Changing a 92-residue minibinder against elongation factor Tu

Target, elongation factor Tu from Variovorax sp.: MLTTLTTDTVVPDIVVELRLLPTSRGGRMSPIRRGEYRAVFGVEGQYFSCRLFVSMPDGMAPGEVAHFGVQFLVPQVALPFFGVGTRFTLWDHRTIGRGVVLGVPGR

Starting binder: GKYTIKNFYDEEKGAYALKLFDKDGKLLLAKPAKKTMSAEKQRKTIAKINILILQSVMKDDPSVKLEDFNIIVSDDKDFQKAVQKALDDFKQ

Predicted structure:
């Protein structure tokens, strides 16, 4: 499901497709709740904190796939590693998801 | 809200690196320098990343001040000097 970002003048750093691992494969025990979610993306042995907004009414459950605009905490350091097609992991003490960069709109 | 930046030589990556943690110890960022750079260039690069972190975090949350960062540098005089110079330049 494609999630539209509609916030005041905010352009995301990247747009991604994110897939949460099922709980049975080590993913989360519960959905990511609707609202702002602080995420950590891993790529090439590096980790970059970011924010995304879960707009789905029921949140994002383990095993689900969705699209997000993402804002990095430190975009100047992160962006060189997130080109279109780059695959990355979603990390929370362990890998709980995987994703791919779909676009880099503010560049 | 307190942040910690650890600056160290990463034996696994073979390069100077830093990690950023929040007040609860959660890893927010991990970045080694390119191992193909000279040691001096790596230290300067990592020192500059400290400043980029400070700038971005404080821009994102104006209530965060420089004193809210615990900046730790391993026992390496050249690295400590590089980080301190970057900090001194930032404070000017």
């Amino acid at each position: 499901m494609l999630t539209t970002l509609t916030t005041d003048t905010v352009v995301p750093d990247i747009v991604v497709e994110l897939r949460l691992l099922p709980t049975s494969r080590g993913g989360r025990m519960s959905p990511i709740r609707r609202g702002e979610y602080r995420a950590v993306f891993g790529v090439e042995g590096q980790y970059f904190s970011c924010r995304l907004f879960v707009s789905m009414p029921d949140g994002m459950a383990p095993g689900e796939v969705a699209h997000f605009g993402v804002q990095f905490l430190v975009p100047q350091v992160a962006l060189p590693f997130f080109g279109v097609g780059t695959r990355f992991t979603l990390w929370d003490h362990r890998t709980i998801g995987r994703g791919v960069v779909l676009g880099v709109p503010g560049r | 809200g307190k942040y910690t930046i650890k600056n160290f030589y990463d034996e696994e990556k073979g390069a100077y690196a830093l990690k950023l943690f929040d007040k609860d110890g959660k890893l927010l960022l991990a970045k080694p320098a390119k191992k193909t750079m000279s040691a001096e260039k790596q230290r300067k690069t990592i020192a500059k990343i400290n400043i980029l972190i400070l700038q971005s975090v404080m821009k994102d949350d104006p209530s965060v001040k420089l004193e809210d960062f615990n900046i730790i540098v391993s026992d390496d005089k050249d690295f400590q000097k590089a980080v301190q110079k970057a900090l001194d330049d930032f404070k000017q």

Every structure and change in binding described here was predicted by computation rather than measured.

1. S63T retained the predicted affinity of the starting binder, which remained the parent. Binder Ser63 sat in a loop with no steady hold on the target, and threonine had none either. The extra methyl group presumably had nothing to act on.

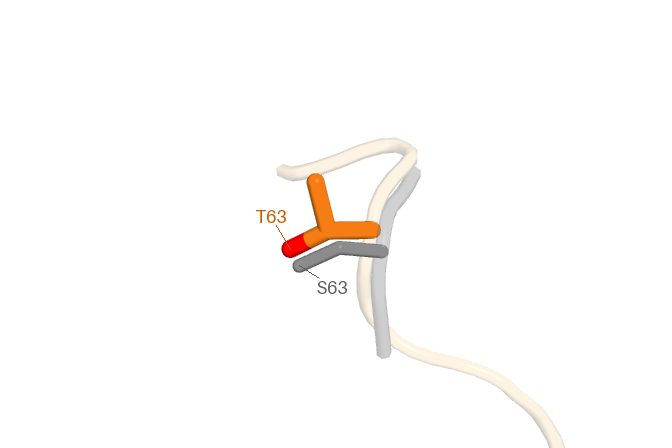
S63T, with the old side chain gray and the new one orange; target residues, blue in the close-ups, are too distant to be drawn here. Throughout, dashed lines are the polar contacts of just the one model drawn; the text goes by what most predictions agree on, which may be fewer bonds.

2. All told, the V57A mutant was predicted to bind far more weakly than the parent. Val57, in the binder's first helix, rested against target Leu73. With alanine, the binder could not be placed reliably on the target. Removing two methyl groups probably left a gap in the hydrophobic packing.

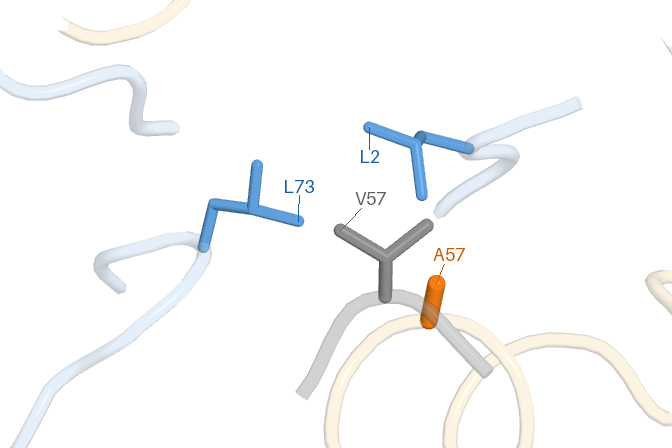
V57A beside target Leu2 and Leu73.

3. The effect of K13L on predicted binding was negligible, and the parent was kept. Binder Lys13, in a loop, only grazed target Gly45, and leucine found no lasting contact. Elsewhere, binder Leu28 gained packing against target Leu73, with no apparent benefit.

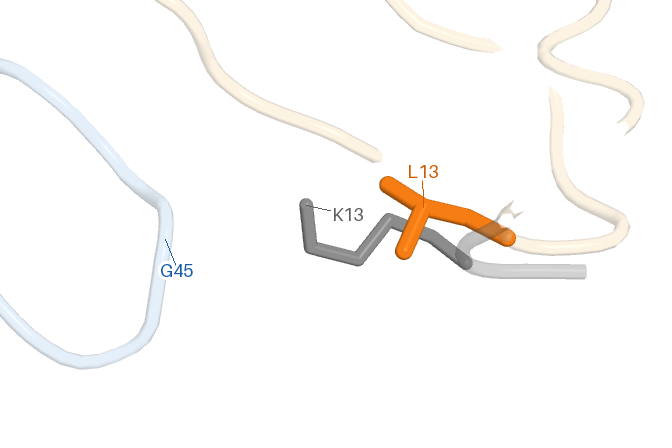
K13L near target Gly45.

4. As a result of L52R/V57T, much of the parent's predicted affinity was lost. In the binder's first helix, Leu52 had lain against target Gln76 and Val77, and Val57 against target Leu73. The mutant gave no dependable complex. Both changes brought polar groups to largely greasy contacts, a plausible cause, although their effects could not be separated.

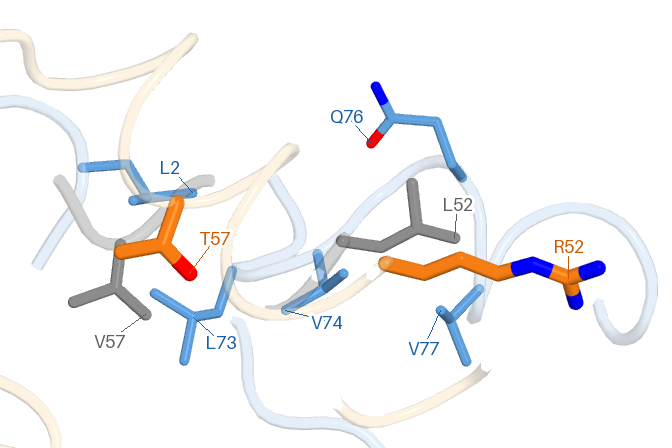
L52R/V57T with target Leu73, Val74, Gln76 and Val77.

5. In terms of predicted binding, L20G was a step backward from the parent. Leu20, on the binder's second strand, only brushed target Leu73, and glycine made no steady contact. Binder Leu28, Leu29 and Leu52 lost their packing against target Ser49, Val74 and Gln76, respectively. New contacts, from binder Lys26 to the target's Arg38 backbone and from binder Leu28 to target Leu73, did not compensate. Leu20 may therefore have braced the binding face from behind.

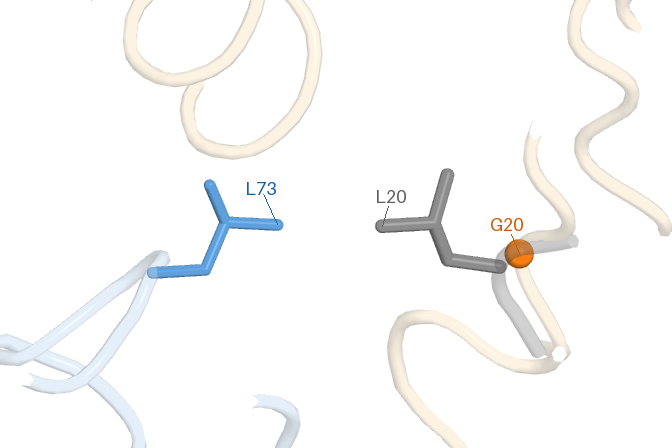
L20G near target Leu73.

6. With I53E, predicted affinity fell far below the parent's. Ile53, in the binder's first helix, had pressed against target Val74, and the mutant had no well-defined binding mode. Burying a carboxylate against valine would strip away its water without supplying a polar partner, which likely explained the loss.

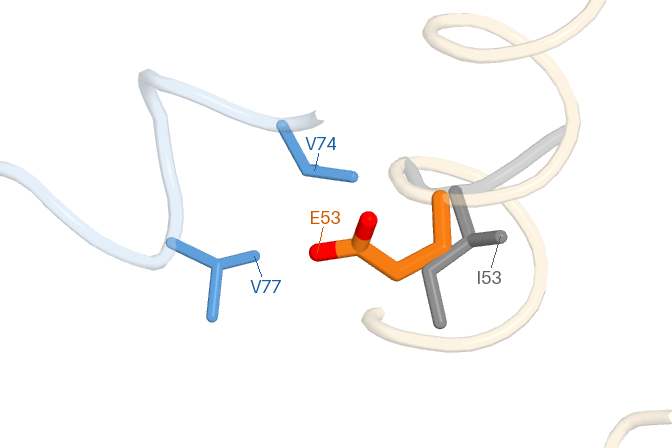
I53E overlaid on the parent's pose, with target Val74 and Val77.

7. Overall, the S56K mutant was expected to bind much more weakly than the parent. Ser56, on the same binder helix, had hydrogen-bonded to the backbone of target Leu73 while touching target Val74. No convincing complex emerged with lysine, which was probably too long for a spot that suited a small hydroxyl.

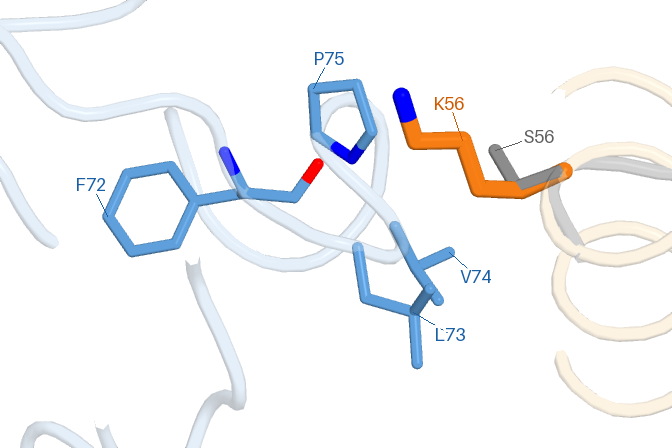
S56K overlaid on the parent's pose, with target Phe72, Leu73, Val74 and Pro75.

8. The effect of L29Y/D60F was a large drop in predicted binding relative to the parent. Leu29, on the binder's third strand, had nestled against target Phe48 and Val74, while Asp60 in its first helix formed a salt bridge with target Arg51. The mutant's placement was uncertain. Tyrosine may have crowded its site, and phenylalanine could not pair with a charge as aspartate had, but neither change was tested alone.

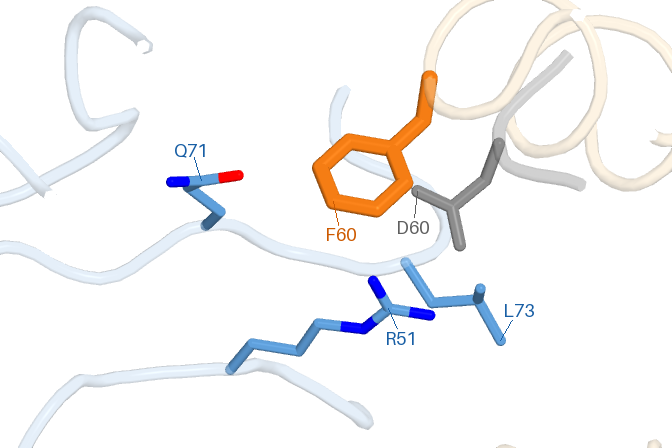
D60F, from L29Y/D60F, with target Arg51, Gln71 and Leu73.

9. As a result of L27F/L52A, computed affinity dropped sharply from the parent's. Binder Leu27, in the loop before the third strand, had leaned on target Tyr47, and binder Leu52 had covered target Gln76 and Val77. No trustworthy arrangement was found for the mutant. Extra bulk at the first site, lost packing at the second, or both could have been responsible.

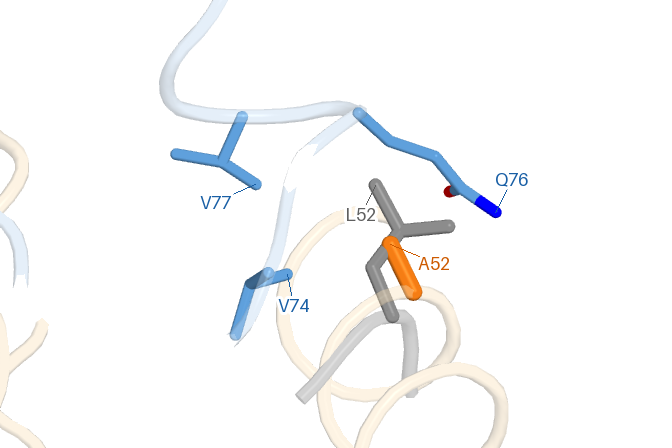
L52A, from L27F/L52A, with target Val74, Gln76 and Val77.

10. For predicted binding, L20R was a long step backward from the parent. Binder Leu20 had hardly reached target Leu73, yet arginine left the binder without a clear position on the target. It fared worse than glycine had, suggesting that a bulky charge in this hydrophobic spot was more disruptive than a cavity.

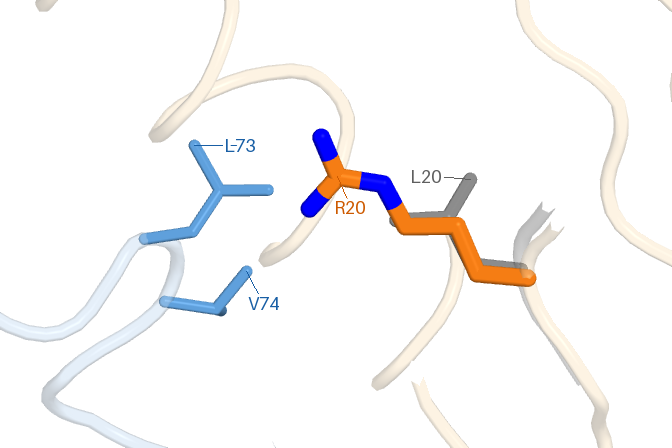
L20R overlaid on the parent's pose, with target Leu73 and Val74.

11. L52F/V57A left predicted affinity greatly diminished versus the parent. These binder helix positions had contacted target Gln76, Val77 and Leu73, and the mutant's contacts could not be assigned reliably. V57A had done similar damage alone, so it could account for the result. A larger side chain at position 52 did not rescue it.

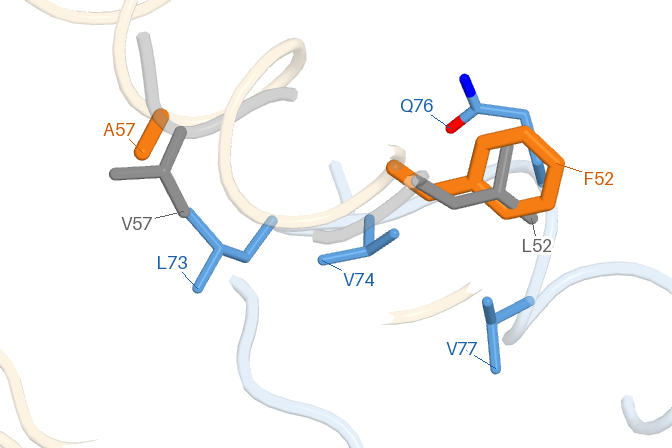
L52F/V57A with target Leu73, Val74, Gln76 and Val77.

12. All told, A30S/I53L was modelled as binding far more weakly than the parent. Ala30, on the binder's third strand, had shared a backbone hydrogen bond with target Tyr47 and lain against it, while binder Ile53 met target Val74. Conservative as both changes looked, no credible complex resulted. Serine's polarity or leucine's different branching might have spoiled a close fit.

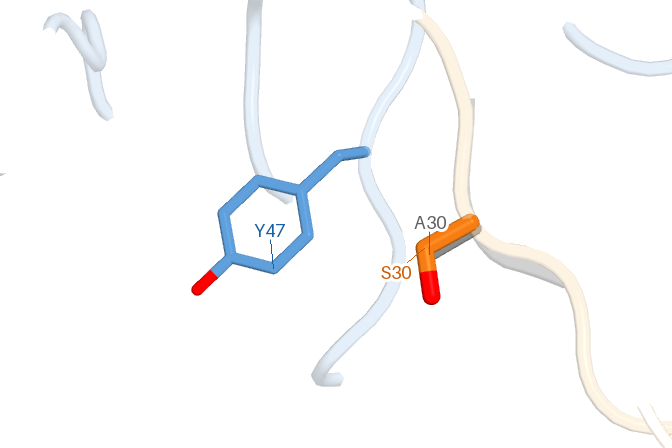
A30S, from A30S/I53L, beside target Tyr47.

13. Predicted target engagement with K31R was comparable to the parent's, so the change was not kept. Lys31, on the binder's third strand, had hydrogen-bonded to target Gln46 and touched target Gln46, Val77 and Phe81. Arginine retained only the Phe81 contact, which suggested that the lysine's hydrogen bond contributed little.

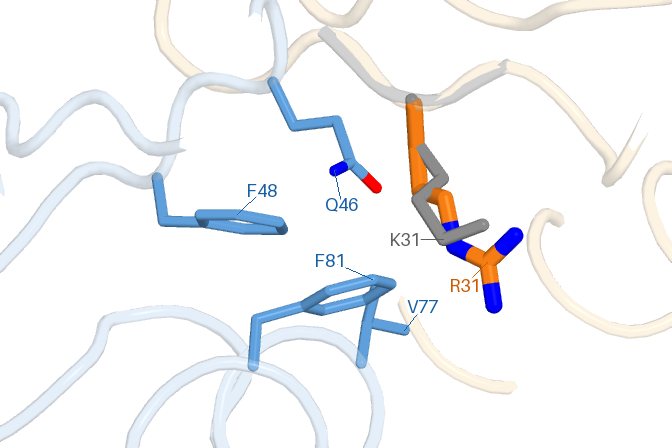
K31R with target Gln46, Phe48, Val77 and Phe81.

14. As a result of L52F/D60E, predicted affinity was lost relative to the parent. Binder Phe52 still met target Gln76 and Val77, and binder Glu60 kept the salt bridge to target Arg51 while adding one to target Arg38. Binder Leu28 also reached target Leu73, but binder Ser56 lost its hydrogen bond to that residue's backbone. The larger side chains may have shifted the helix enough to outweigh the new contacts.

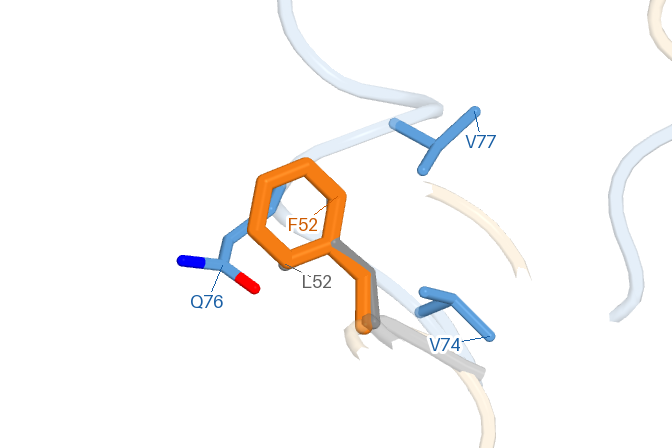
L52F, from L52F/D60E, with target Val74, Gln76 and Val77.

15. In terms of computed binding, K13M/L20K was a major setback from the parent. Binder Lys13 and Leu20 had only skimmed target Gly45 and Leu73, respectively, yet the mutant settled into no clear binding mode. Position 13 had tolerated leucine, whereas position 20 had not tolerated arginine, so the charge at 20 was the likelier cause.

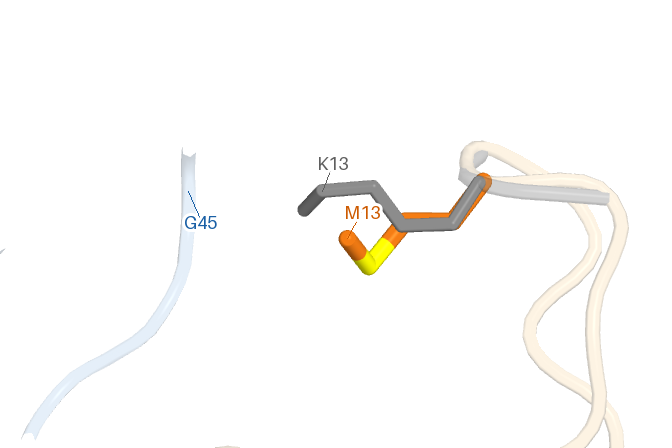
K13M, from K13M/L20K, overlaid on the parent's pose near target Gly45.

16. With D60A, predicted affinity was diminished versus the parent. Binder Asp60 had paired with target Arg51, whereas alanine made no steady contact. Binder Leu28 again picked up target Leu73 without making up the difference. The salt bridge thus appeared useful, although removing it cost less than trimming binder Val57.

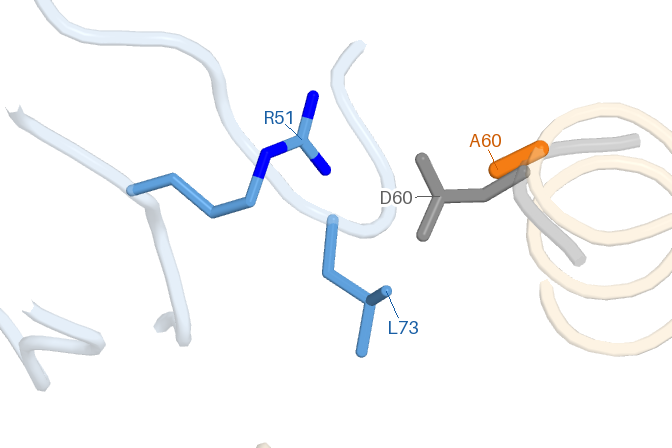
D60A with target Arg51 and Leu73.

17. All told, L28H/K31L was predicted to bind more strongly, and it became the new parent. Both changes lay on the binder's third strand. Like leucine, binder His28 packed against target Ser49 and shared a backbone hydrogen bond with it, but it added another hydrogen bond to that serine and touched target Leu73. Binder Leu31 gave up lysine's hydrogen bond to target Gln46 while still lying against target Gln46, Val77 and Phe81. Between them, binder Leu29 switched from target Val74 to Val77. Histidine plausibly suited the polar serine, and leucine the mostly hydrophobic patch, but neither could be credited alone.

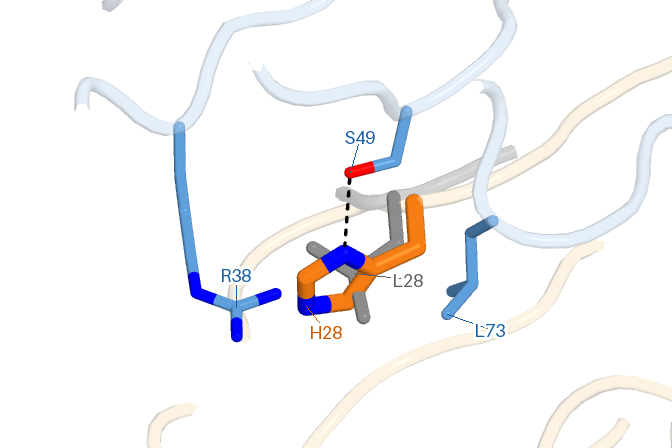
L28H, from L28H/K31L, with target Arg38, Ser49 and Leu73.

18. The effect of L29I/A30K was reduced predicted binding relative to the new parent, and both changes were dropped. Binder Leu29 had contacted target Phe48 and Val77, whereas isoleucine reached only target Val74. Binder Lys30 preserved alanine's backbone bond and packing with target Tyr47. Elsewhere, binder Leu31 gained target Phe48, and binder Lys13 lost a hydrogen bond that this parent made to the backbone of target Gly45. Poorer packing by the beta-branched isoleucine was one possible cause, though a cost from the new lysine could not be excluded.

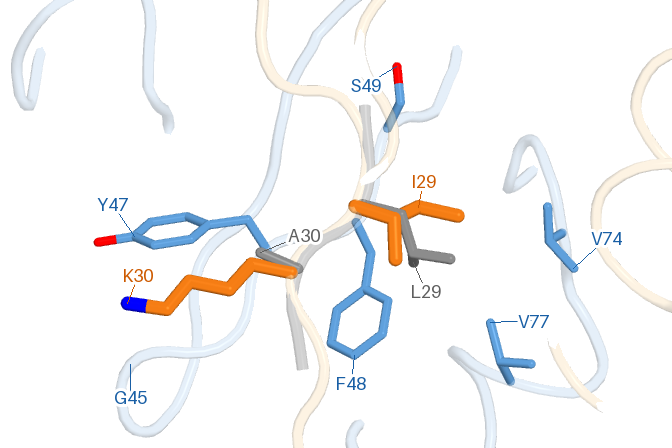
L29I/A30K with target Tyr47, Phe48, Val74 and Val77.

19. As a result of P32R, predicted affinity was gained over the parent, and the change was kept. Pro32, on the binder's third strand, had simply rested against target Gln46. Arginine held that contact, hydrogen-bonded to the backbone of target Glu44, and used its own backbone to bond with target Gln46. Proline lacks a backbone NH, so the gain may have come from restoring that donor as well as from arginine's reach. It came despite binder Lys13 losing its bond to target Gly45 and binder Leu31 losing touch with target Phe81.

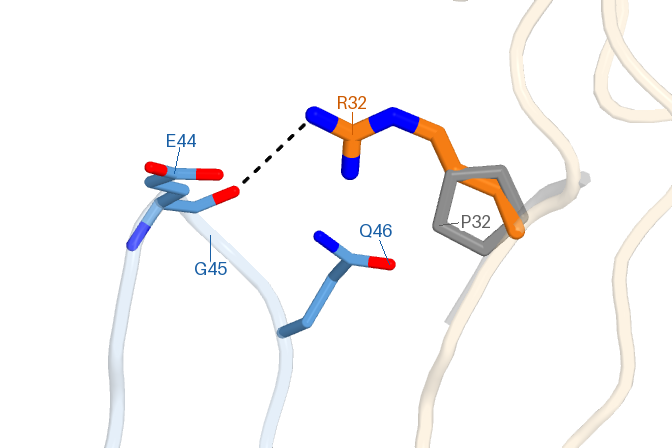
P32R with target Glu44, Gly45 and Gln46.

The best design overall carried L28H/K31L/P32R. Its interface was modelled with confidence, and its predicted binding was far better than the starting binder's.

Final binder: GKYTIKNFYDEEKGAYALKLFDKDGKLHLALRAKKTMSAEKQRKTIAKINILILQSVMKDDPSVKLEDFNIIVSDDKDFQKAVQKALDDFKQ

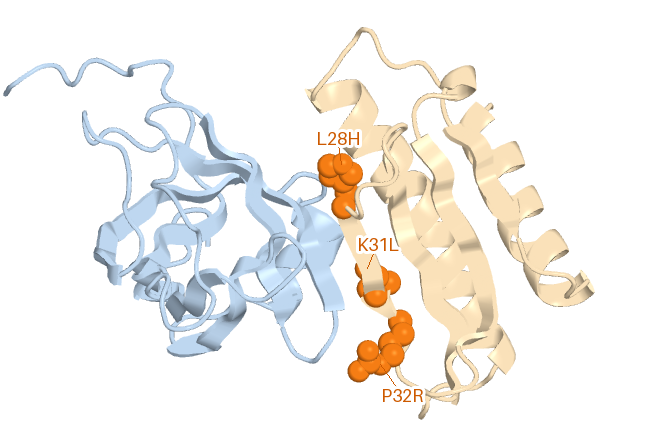
The final complex, with the target pale blue, the binder pale orange and the L28H/K31L/P32R side chains as orange spheres.

The predictions favored a binder strand paired, through the backbone at positions 28 and 30, with target Ser49 and Tyr47. The gains came along this strand, from a hydrogen-bonding histidine at 28 together with a hydrophobic leucine at 31, and from arginine in place of proline at 32. The best design also kept Leu27 and Ala30 against target Tyr47, and Leu29 against target Phe48 and Val77.

On the binder helix, the predictions favored aliphatic side chains at 52, 53 and 57 over the target's Leu73 to Val77 stretch, a small hydrogen-bonding serine at 56, and aspartate at 60 opposite target Arg51. Binder Leu20 seemed to matter as support, while loop positions 13 and 63 tolerated the single changes tried. The clearest things to avoid, by these predictions, were charge at binder positions 20, 53 or 56, smaller side chains at 20 or 57, and removal of the acid at 60.